An aspartate on one helix of the target offers a charged side chain beside a largely hydrophobic patch, which runs on to a neighbouring strand. The target is a GIY-YIG domain-containing protein from Candidatus Curtissbacteria bacterium RIFOXYA1_FULL_41_14, and the binder is a nanobody. No binder described here has been made or assayed; all structures and binding effects are computed.

Target sequence: MYHFYILRCSDNSFYCGMTTDIDKRLKEHNSNSSRGAKYLRGKTPVSIVYTEKYLDIKSAMNRELQVKKWTRAKKEALIKGELELLKKL

Starting nanobody: QVQLVESGGGLVQPGGSLRLSCAASGFTFSDYYFNWYRQVPGQGLEWVTSILLSGATYYADSVKGRFTVSRDNPKSTVSLQMNSLKPEDTGVYYCMAVGQAPPGKNHWGQGTQVTVSS

Modelled complex:
């Protein structure tokens, strides 16, 4: 089971990732260890604000690649469930 | 039909306390992450706190040490204990459930007003 996820960082930016275990990955990101993403250093604590579960790794990877390219307005619309607004952006 | 219903808001003096509750129904509560957000007048939506599936908690710097989030899986309830309240804590507080089903399903409550004023 694979999860695409969006985090809100302490500087209010969004981070998109993929993992098999969100709780474990968040603990890694929020620790002062090298197991967390280097990009998030100086931006912790981070919180989970959006997830999607997939059966296969390719689907989760494709979604991560798709959404990470989106503008902040699109990411916010997705997180809020404003799907009609998302279509217009 | 999914519902999230916040309650416990109200008017309180600075230094006071409130306990917010978020009652959930229509989904498997233990499979959801929960966030509290607030809409502060004249500002955007601000993240306040999160509670994970494991029970791990995270807080915005502005509320650390004053707010405590908890969940009661058997009762399908998330609570936010707010102590030492300040005027800048005034706002509408929203409970938000983060789901894992594809596509992702997030649920928002209607909000509860918290007013901290003399």

Numbering is sequential along each chain rather than by an antibody scheme. At the outset, the binder's CDR1 and CDR2 meet that aspartate, Asp23, and its helix, while CDR3 lies along target residues Val49 to Lys53. Each step mutates the parent sequence, meaning the best design so far.

## Step 1: Gly99→Thr

Swap in Gly99→Thr and the nanobody ends up a weaker predicted binder. In the parent, this CDR3 glycine hydrogen-bonds through its backbone to target Thr51. The variant cannot be placed reliably, so crowding by the branched side chain is only a possible explanation.

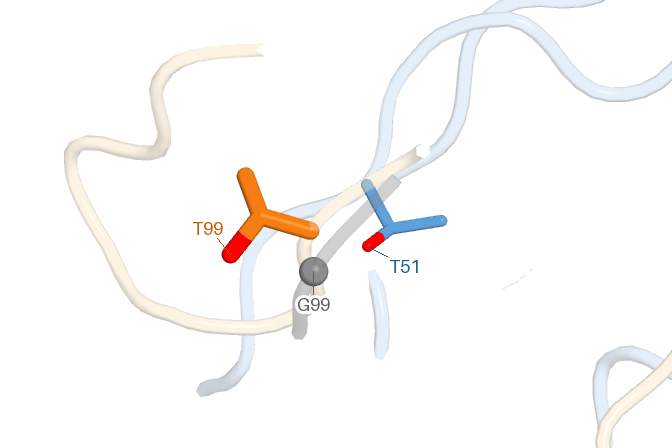
Gly99→Thr near target Thr51, with the old side chain gray, the new one orange and target residues blue. Dashes in these pictures mark polar contacts in a single prediction; the text goes by what most predictions agree on, which may be fewer bonds.

## Step 2: Gly99→Leu

Introduce Gly99→Leu and the result is a steep decline in predicted binding. Again no dependable pose emerges to compare with glycine's bond to target Thr51. Both replacements add bulk, suggesting that the loop has little room here or needs glycine's backbone freedom. Gly99 stays.

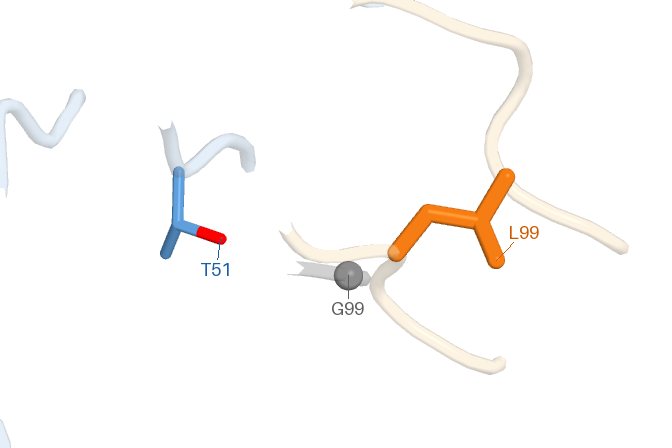
Gly99→Leu beside target Thr51.

## Step 3: Leu52→Ile

For Leu52→Ile, the predicted change in binding is negligible. Either isomer at this CDR2 position rests against target Asp23 and Leu26, and the binder's Tyr33 now also reaches Leu26. Moving the branch point apparently offers little, and leucine is retained.

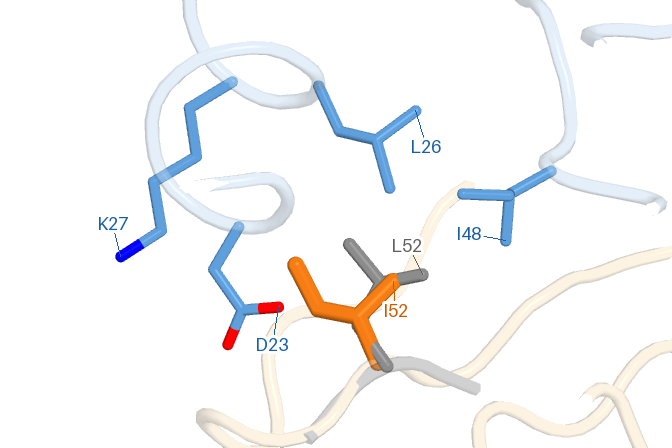
Leu52→Ile with target Asp23, Leu26, Lys27 and Ile48.

## Step 4: Ala101→Thr

Set against the parent sequence, Ala101→Thr is predicted to be about equivalent. The CDR3 alanine only grazes target Glu52 and Lys53, and threonine only grazes Thr51. A side chain so peripheral probably contributes little, and the parent is unchanged.

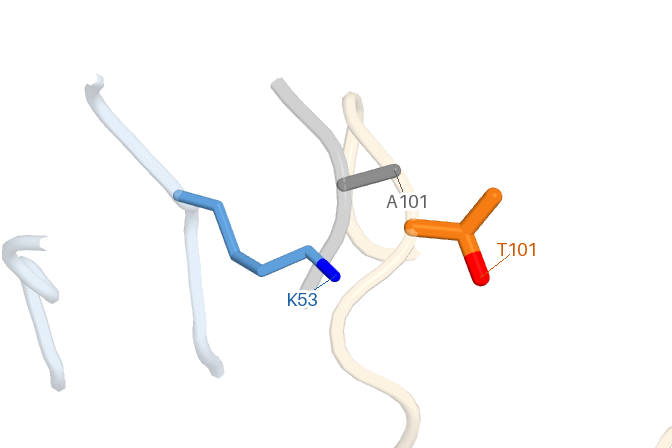
Ala101→Thr near target Lys53.

## Step 5: Ser54→Phe

Modelling Ser54→Phe suggests poorer binding to the target. The CDR2 serine sits against target Asp23 and hydrogen-bonds to it through both backbone and hydroxyl. The variant's placement is uncertain, but an aromatic ring lacking a donor is plausibly a poor neighbour for a carboxylate.

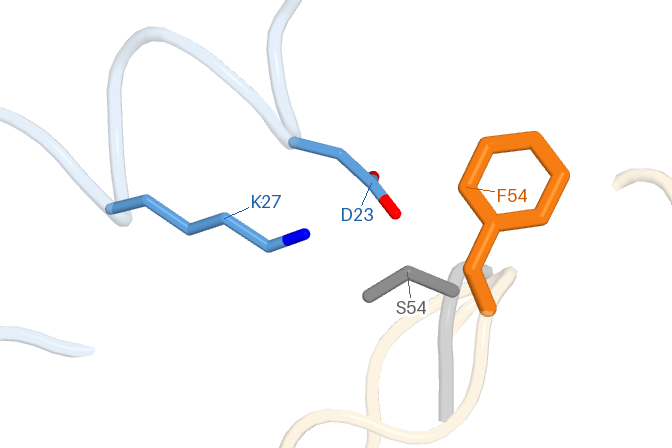
Ser54→Phe with target Asp23 and Lys27, the variant laid onto the earlier design's pose.

## Step 6: Pro102→Gly

The Pro102→Gly variant is expected to bind far more tightly than the parent sequence. Proline in CDR3 leans on target Lys53, whereas glycine forms a backbone-to-backbone hydrogen bond with target Thr51. The binder's Gly99 gives up its bond to Thr51, Gln100 settles against that residue, and Pro103 gains contact with target Leu83.

Removing the proline ring frees an amide hydrogen and loosens the backbone, which probably lets the loop fit the strand more closely. This variant becomes the parent sequence.

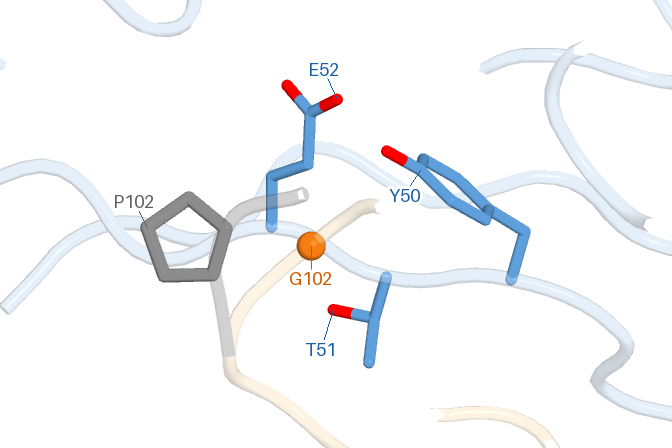
Pro102→Gly with target Tyr50, Thr51 and Glu52, the old binder laid onto the new pose.

## Step 7: Ala101→Ser

With Ala101→Ser swapped in, the nanobody is predicted to bind much like its parent. Serine, like alanine, merely brushes target Thr51. A hydroxyl again finds no evident use here, and alanine remains.

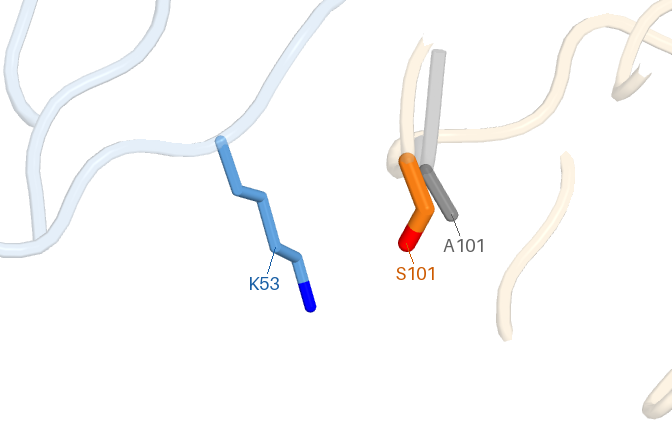
Ala101→Ser near target Lys53.

## Step 8: Pro103→Phe

Introducing Pro103→Phe brings a decline in predicted binding. The CDR3 proline nestles against target Tyr50, Leu78 and Leu83. Phenylalanine keeps both leucines and extends to Gly81 and Glu82, but engages Tyr50 through a backbone hydrogen bond instead.

Elsewhere, the binder's Gly99 regains its bond to target Thr51, while Gln100 leaves Thr51 and Tyr33 loses its bond to target Asp23. The larger ring may shift the loop out of its better fit, and proline is kept.

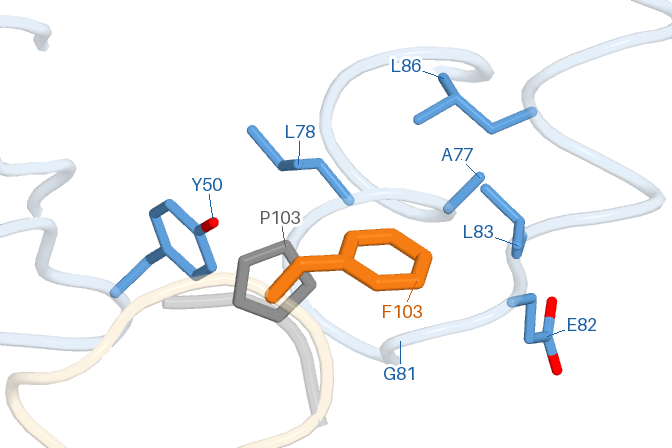
Pro103→Phe among target Tyr50, Ala77, Leu78, Gly81, Glu82, Leu83 and Leu86.

## Step 9: Leu52→Met

For Leu52→Met, the computed change in binding is an increase. Methionine preserves leucine's contacts with target Asp23 and Leu26 and also reaches Ile48, while the binder's Tyr58 comes to rest on Leu26. The longer, flexible chain seems to bridge helix and strand as neither leucine nor isoleucine does. The mutation joins Gly102 in the parent sequence.

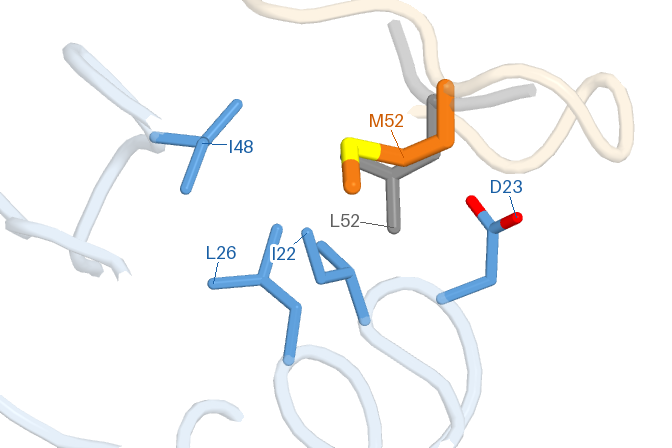
Leu52→Met with target Ile22, Asp23, Leu26 and Ile48.

## Step 10: Gln100→Asp

Relative to the parent sequence, Gln100→Asp is predicted to be weaker. The CDR3 glutamine lies against target Thr51 and Lys53 and pairs its backbone with that of Lys53. Aspartate keeps the Lys53 contacts and adds a salt bridge there, but trades packing on Thr51 for a backbone hydrogen bond.

The contacts do not readily explain the decline; the cost of desolvating a short, charged side chain may outweigh the ion pair. Glutamine stays.

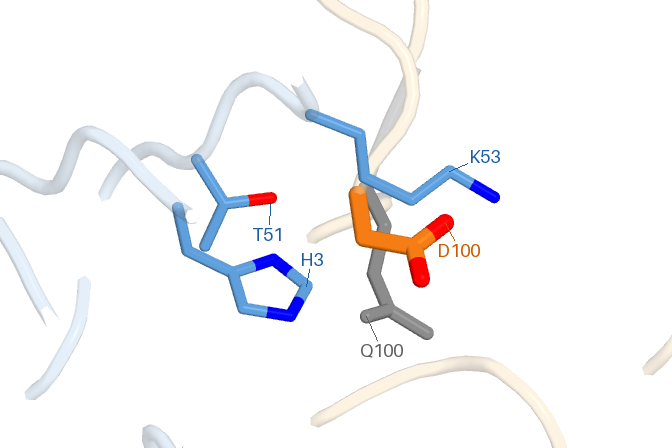
Gln100→Asp with target His3, Thr51 and Lys53.

## Step 11: Tyr58→Asp

Evaluation of Tyr58→Asp predicts much poorer binding. The CDR2 tyrosine covers target Leu26 and Asn30, whereas aspartate only hydrogen-bonds to Asn30, and the binder's Ser54 loses its packing against target Asp23. A small carboxylate presumably cannot replace a broad ring over this partly hydrophobic surface, and the mutation is dropped.

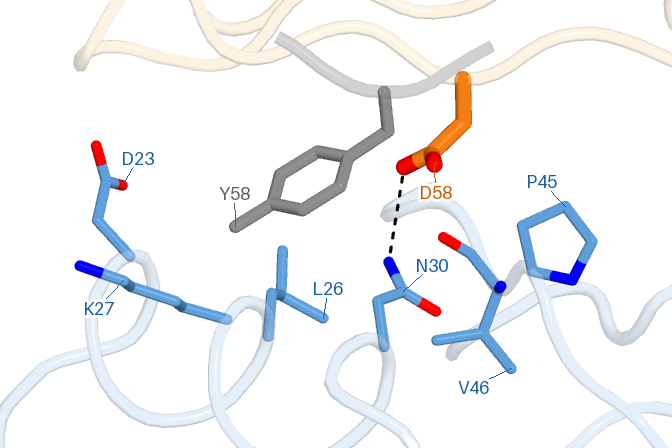
Tyr58→Asp with target Asp23, Leu26, Lys27, Asn30, Pro45 and Val46.

## Step 12: Met52→Thr

The Met52→Thr variant should, by prediction, bind less tightly than its parent. Methionine's packing on target Asp23, Leu26 and Ile48 gives way to a hydrogen bond with Asp23, and the binder's Ser54 no longer rests on that aspartate. Across the residues tried here, hydrophobic reach appears to matter more than a polar bond. Methionine remains.

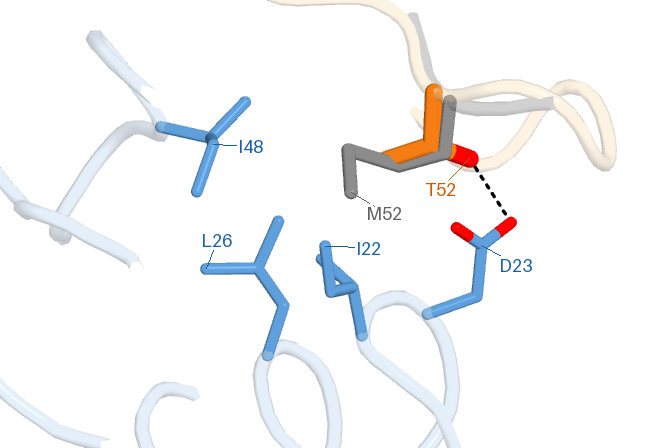
Met52→Thr with target Ile22, Asp23, Leu26 and Ile48.

## Step 13: Gly102→Glu

Swap in Gly102→Glu and the predicted binding ends up far weaker. Glycine's backbone bond to target Thr51 disappears, and glutamate finds no lasting partner. The binder's Gln100 picks up target His3 but loses its backbone pairing with Lys53, while Pro103 leaves target Tyr50 and Ser54 slips off target Asp23.

Glutamate has an amide hydrogen too, so glycine's advantage probably also involves its small size or flexibility. The parent is unchanged.

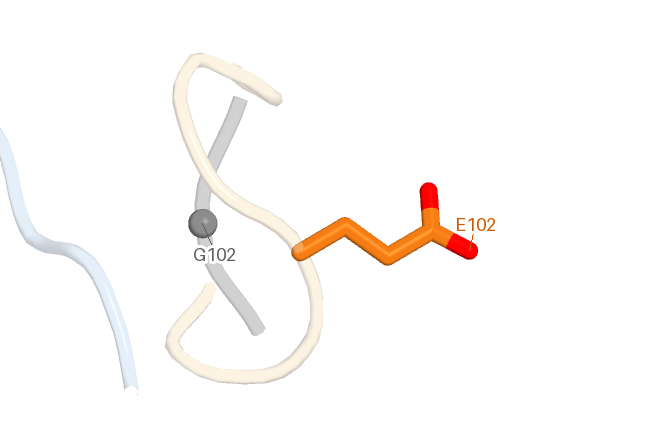
Gly102→Glu, the old binder laid onto the new pose, with no target residue near enough to draw.

## Step 14: Val98→Phe

Introduce Val98→Phe and predicted binding falls sharply. The CDR3 valine fits against target Ile48, Val49 and Tyr50, and the variant has no trustworthy pose. Both residues are hydrophobic, so the likelier problem is the ring's size or shape. Valine is retained.

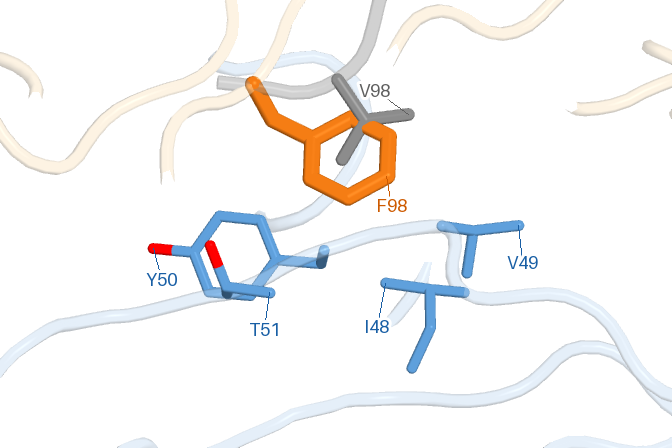
Val98→Phe with target Ile48, Val49, Tyr50 and Thr51.

## Step 15: Gly102→Leu

For Gly102→Leu, the predicted change in binding is a decrease. Leucine contacts target Glu52 and Tyr54 but forfeits the backbone bond to Thr51. The binder's Gly104 gains a backbone bond to target Tyr50, yet Gln100 loses packing on target Lys53, and Pro103 on Tyr50 and Leu78.

These new contacts may explain why leucine costs less than glutamate, but either side chain seems to displace the loop. Glycine stays.

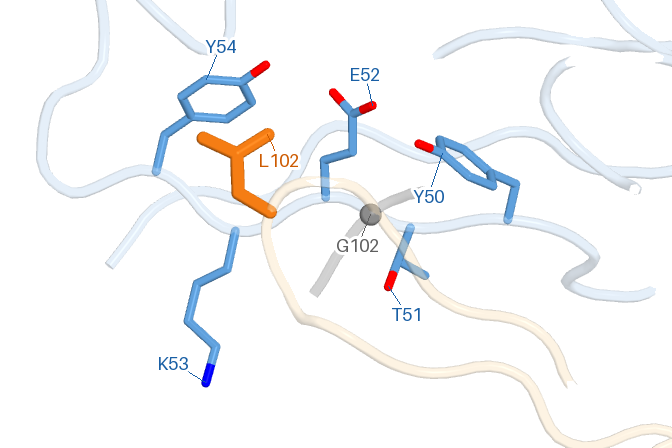
Gly102→Leu with target Tyr50, Thr51, Glu52, Lys53 and Tyr54.

## Step 16: Tyr33→Asp

Compared with the parent sequence, Tyr33→Asp is predicted to be much weaker. The CDR1 tyrosine lies on target Ile22 and Ile48, and the variant cannot be positioned with confidence. Aspartate would remove that cover and could bring a like charge near target Asp23. It is not carried forward.

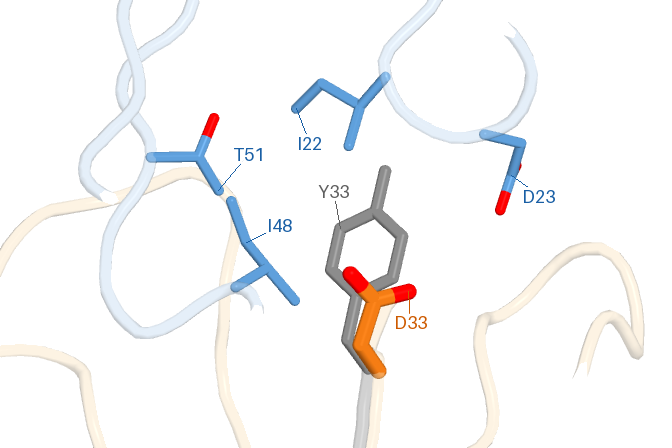
Tyr33→Asp with target Ile22, Asp23, Ile48 and Thr51, the variant laid onto the earlier design's pose.

## Step 17: Leu53→Pro

Modelling Leu53→Pro points to far poorer binding. The CDR2 leucine hydrogen-bonds to target Asp23 through its backbone; proline, lacking an amide hydrogen, holds no stable contact. The binder's Met52, Ser54 and Tyr58 lose packing on target Ile48, Asp23 and Asn30, respectively.

New contacts from framework Tyr37 to target Arg8 and Ser47, and from Tyr58 to target Lys27, evidently do not compensate. The backbone donor appears important, and leucine remains.

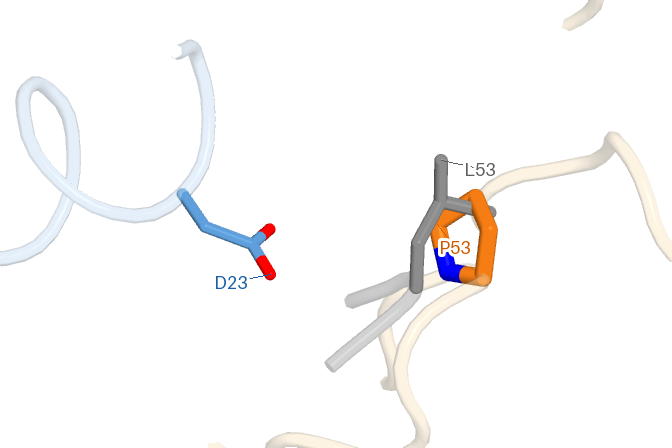
Leu53→Pro beside target Asp23.

## Step 18: Tyr33→Phe

The Tyr33→Phe variant is expected to bind far less tightly than its parent. The ring keeps target Ile22 but shifts from Ile48 to Thr51. The binder's Met52 also loses Ile48, Leu53 loses its bond to target Asp23, and Ser54 its packing there, although Tyr37 and Tyr58 gain target Ser47 and Lys27, respectively.

Only a hydroxyl has been removed. It bonds to Asp23 in some models, though not evidently in this parent's, so a role in positioning the binder is an inference. Tyrosine stays.

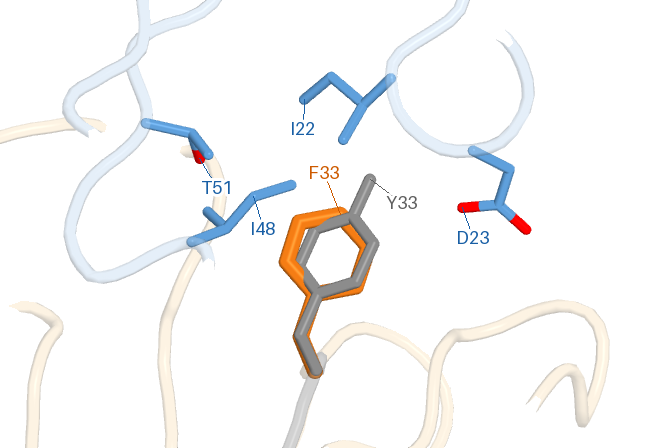
Tyr33→Phe with target Ile22, Asp23, Ile48 and Thr51.

## Step 19: Ser54→Lys

Swap in Ser54→Lys and the nanobody ends up a stronger predicted binder. In the current parent, serine simply rests against target Asp23. Lysine keeps that contact, adds a backbone hydrogen bond to Asp23 and forms a salt bridge with target Asp21 in the adjoining loop. Unlike phenylalanine, a flexible cation plausibly complements this acidic corner, and the mutation is kept.

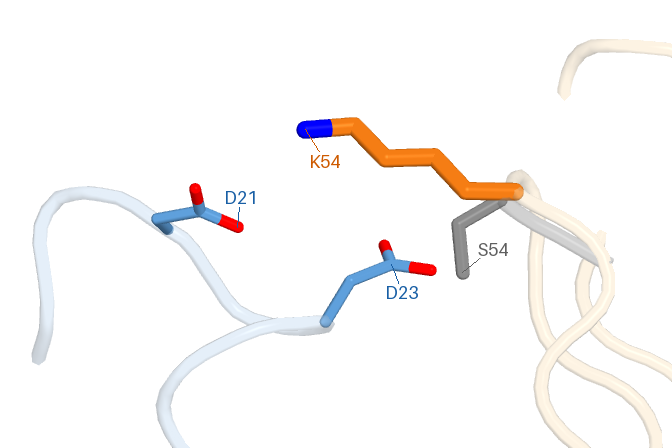
Ser54→Lys with target Asp21 and Asp23.

## What the target asks of a binder

The best design combines Pro102→Gly, Leu52→Met and Ser54→Lys. It is predicted to bind far better than the starting nanobody, with a confidently modelled interface.

Final sequence: QVQLVESGGGLVQPGGSLRLSCAASGFTFSDYYFNWYRQVPGQGLEWVTSIMLKGATYYADSVKGRFTVSRDNPKSTVSLQMNSLKPEDTGVYYCMAVGQAGPGKNHWGQGTQVTVSS

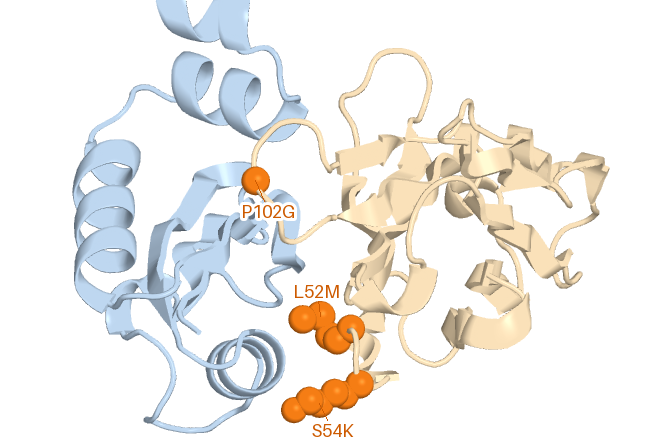
The final complex, with the target pale blue, the binder pale orange and side chains that differ from the start as orange spheres.

Along the target's helix, the predictions favor hydrophobic cover combined with donors for the acidic residues. Binder position 33 calls for tyrosine over target Ile22 and Ile48, position 52 for a long nonpolar chain spanning Leu26 and Ile48, and position 58 for a broad ring over Leu26 and Asn30. Position 53 should keep its backbone donor for target Asp23, and lysine at 54 suits target Asp21.

Along the strand, they favor a compact CDR3: valine at 98 against target Ile48 to Tyr50, glycine at 99 and 102, glutamine at 100 beside target Thr51 and Lys53, and proline at 103 against target Tyr50, Leu78 and Leu83. Position 101 tolerates the small residues tried. The binder's Asn35, Trp47, Met96 and Asn106 also make contact but remain unvaried.

The predictions disfavor added bulk at binder positions 98, 99, 102 and 103, proline at 53 or 102, phenylalanine at 33 or 54, and the acidic replacements at 33, 58, 100 and 102. A new hydrogen bond or salt bridge is not expected to help when it displaces existing packing.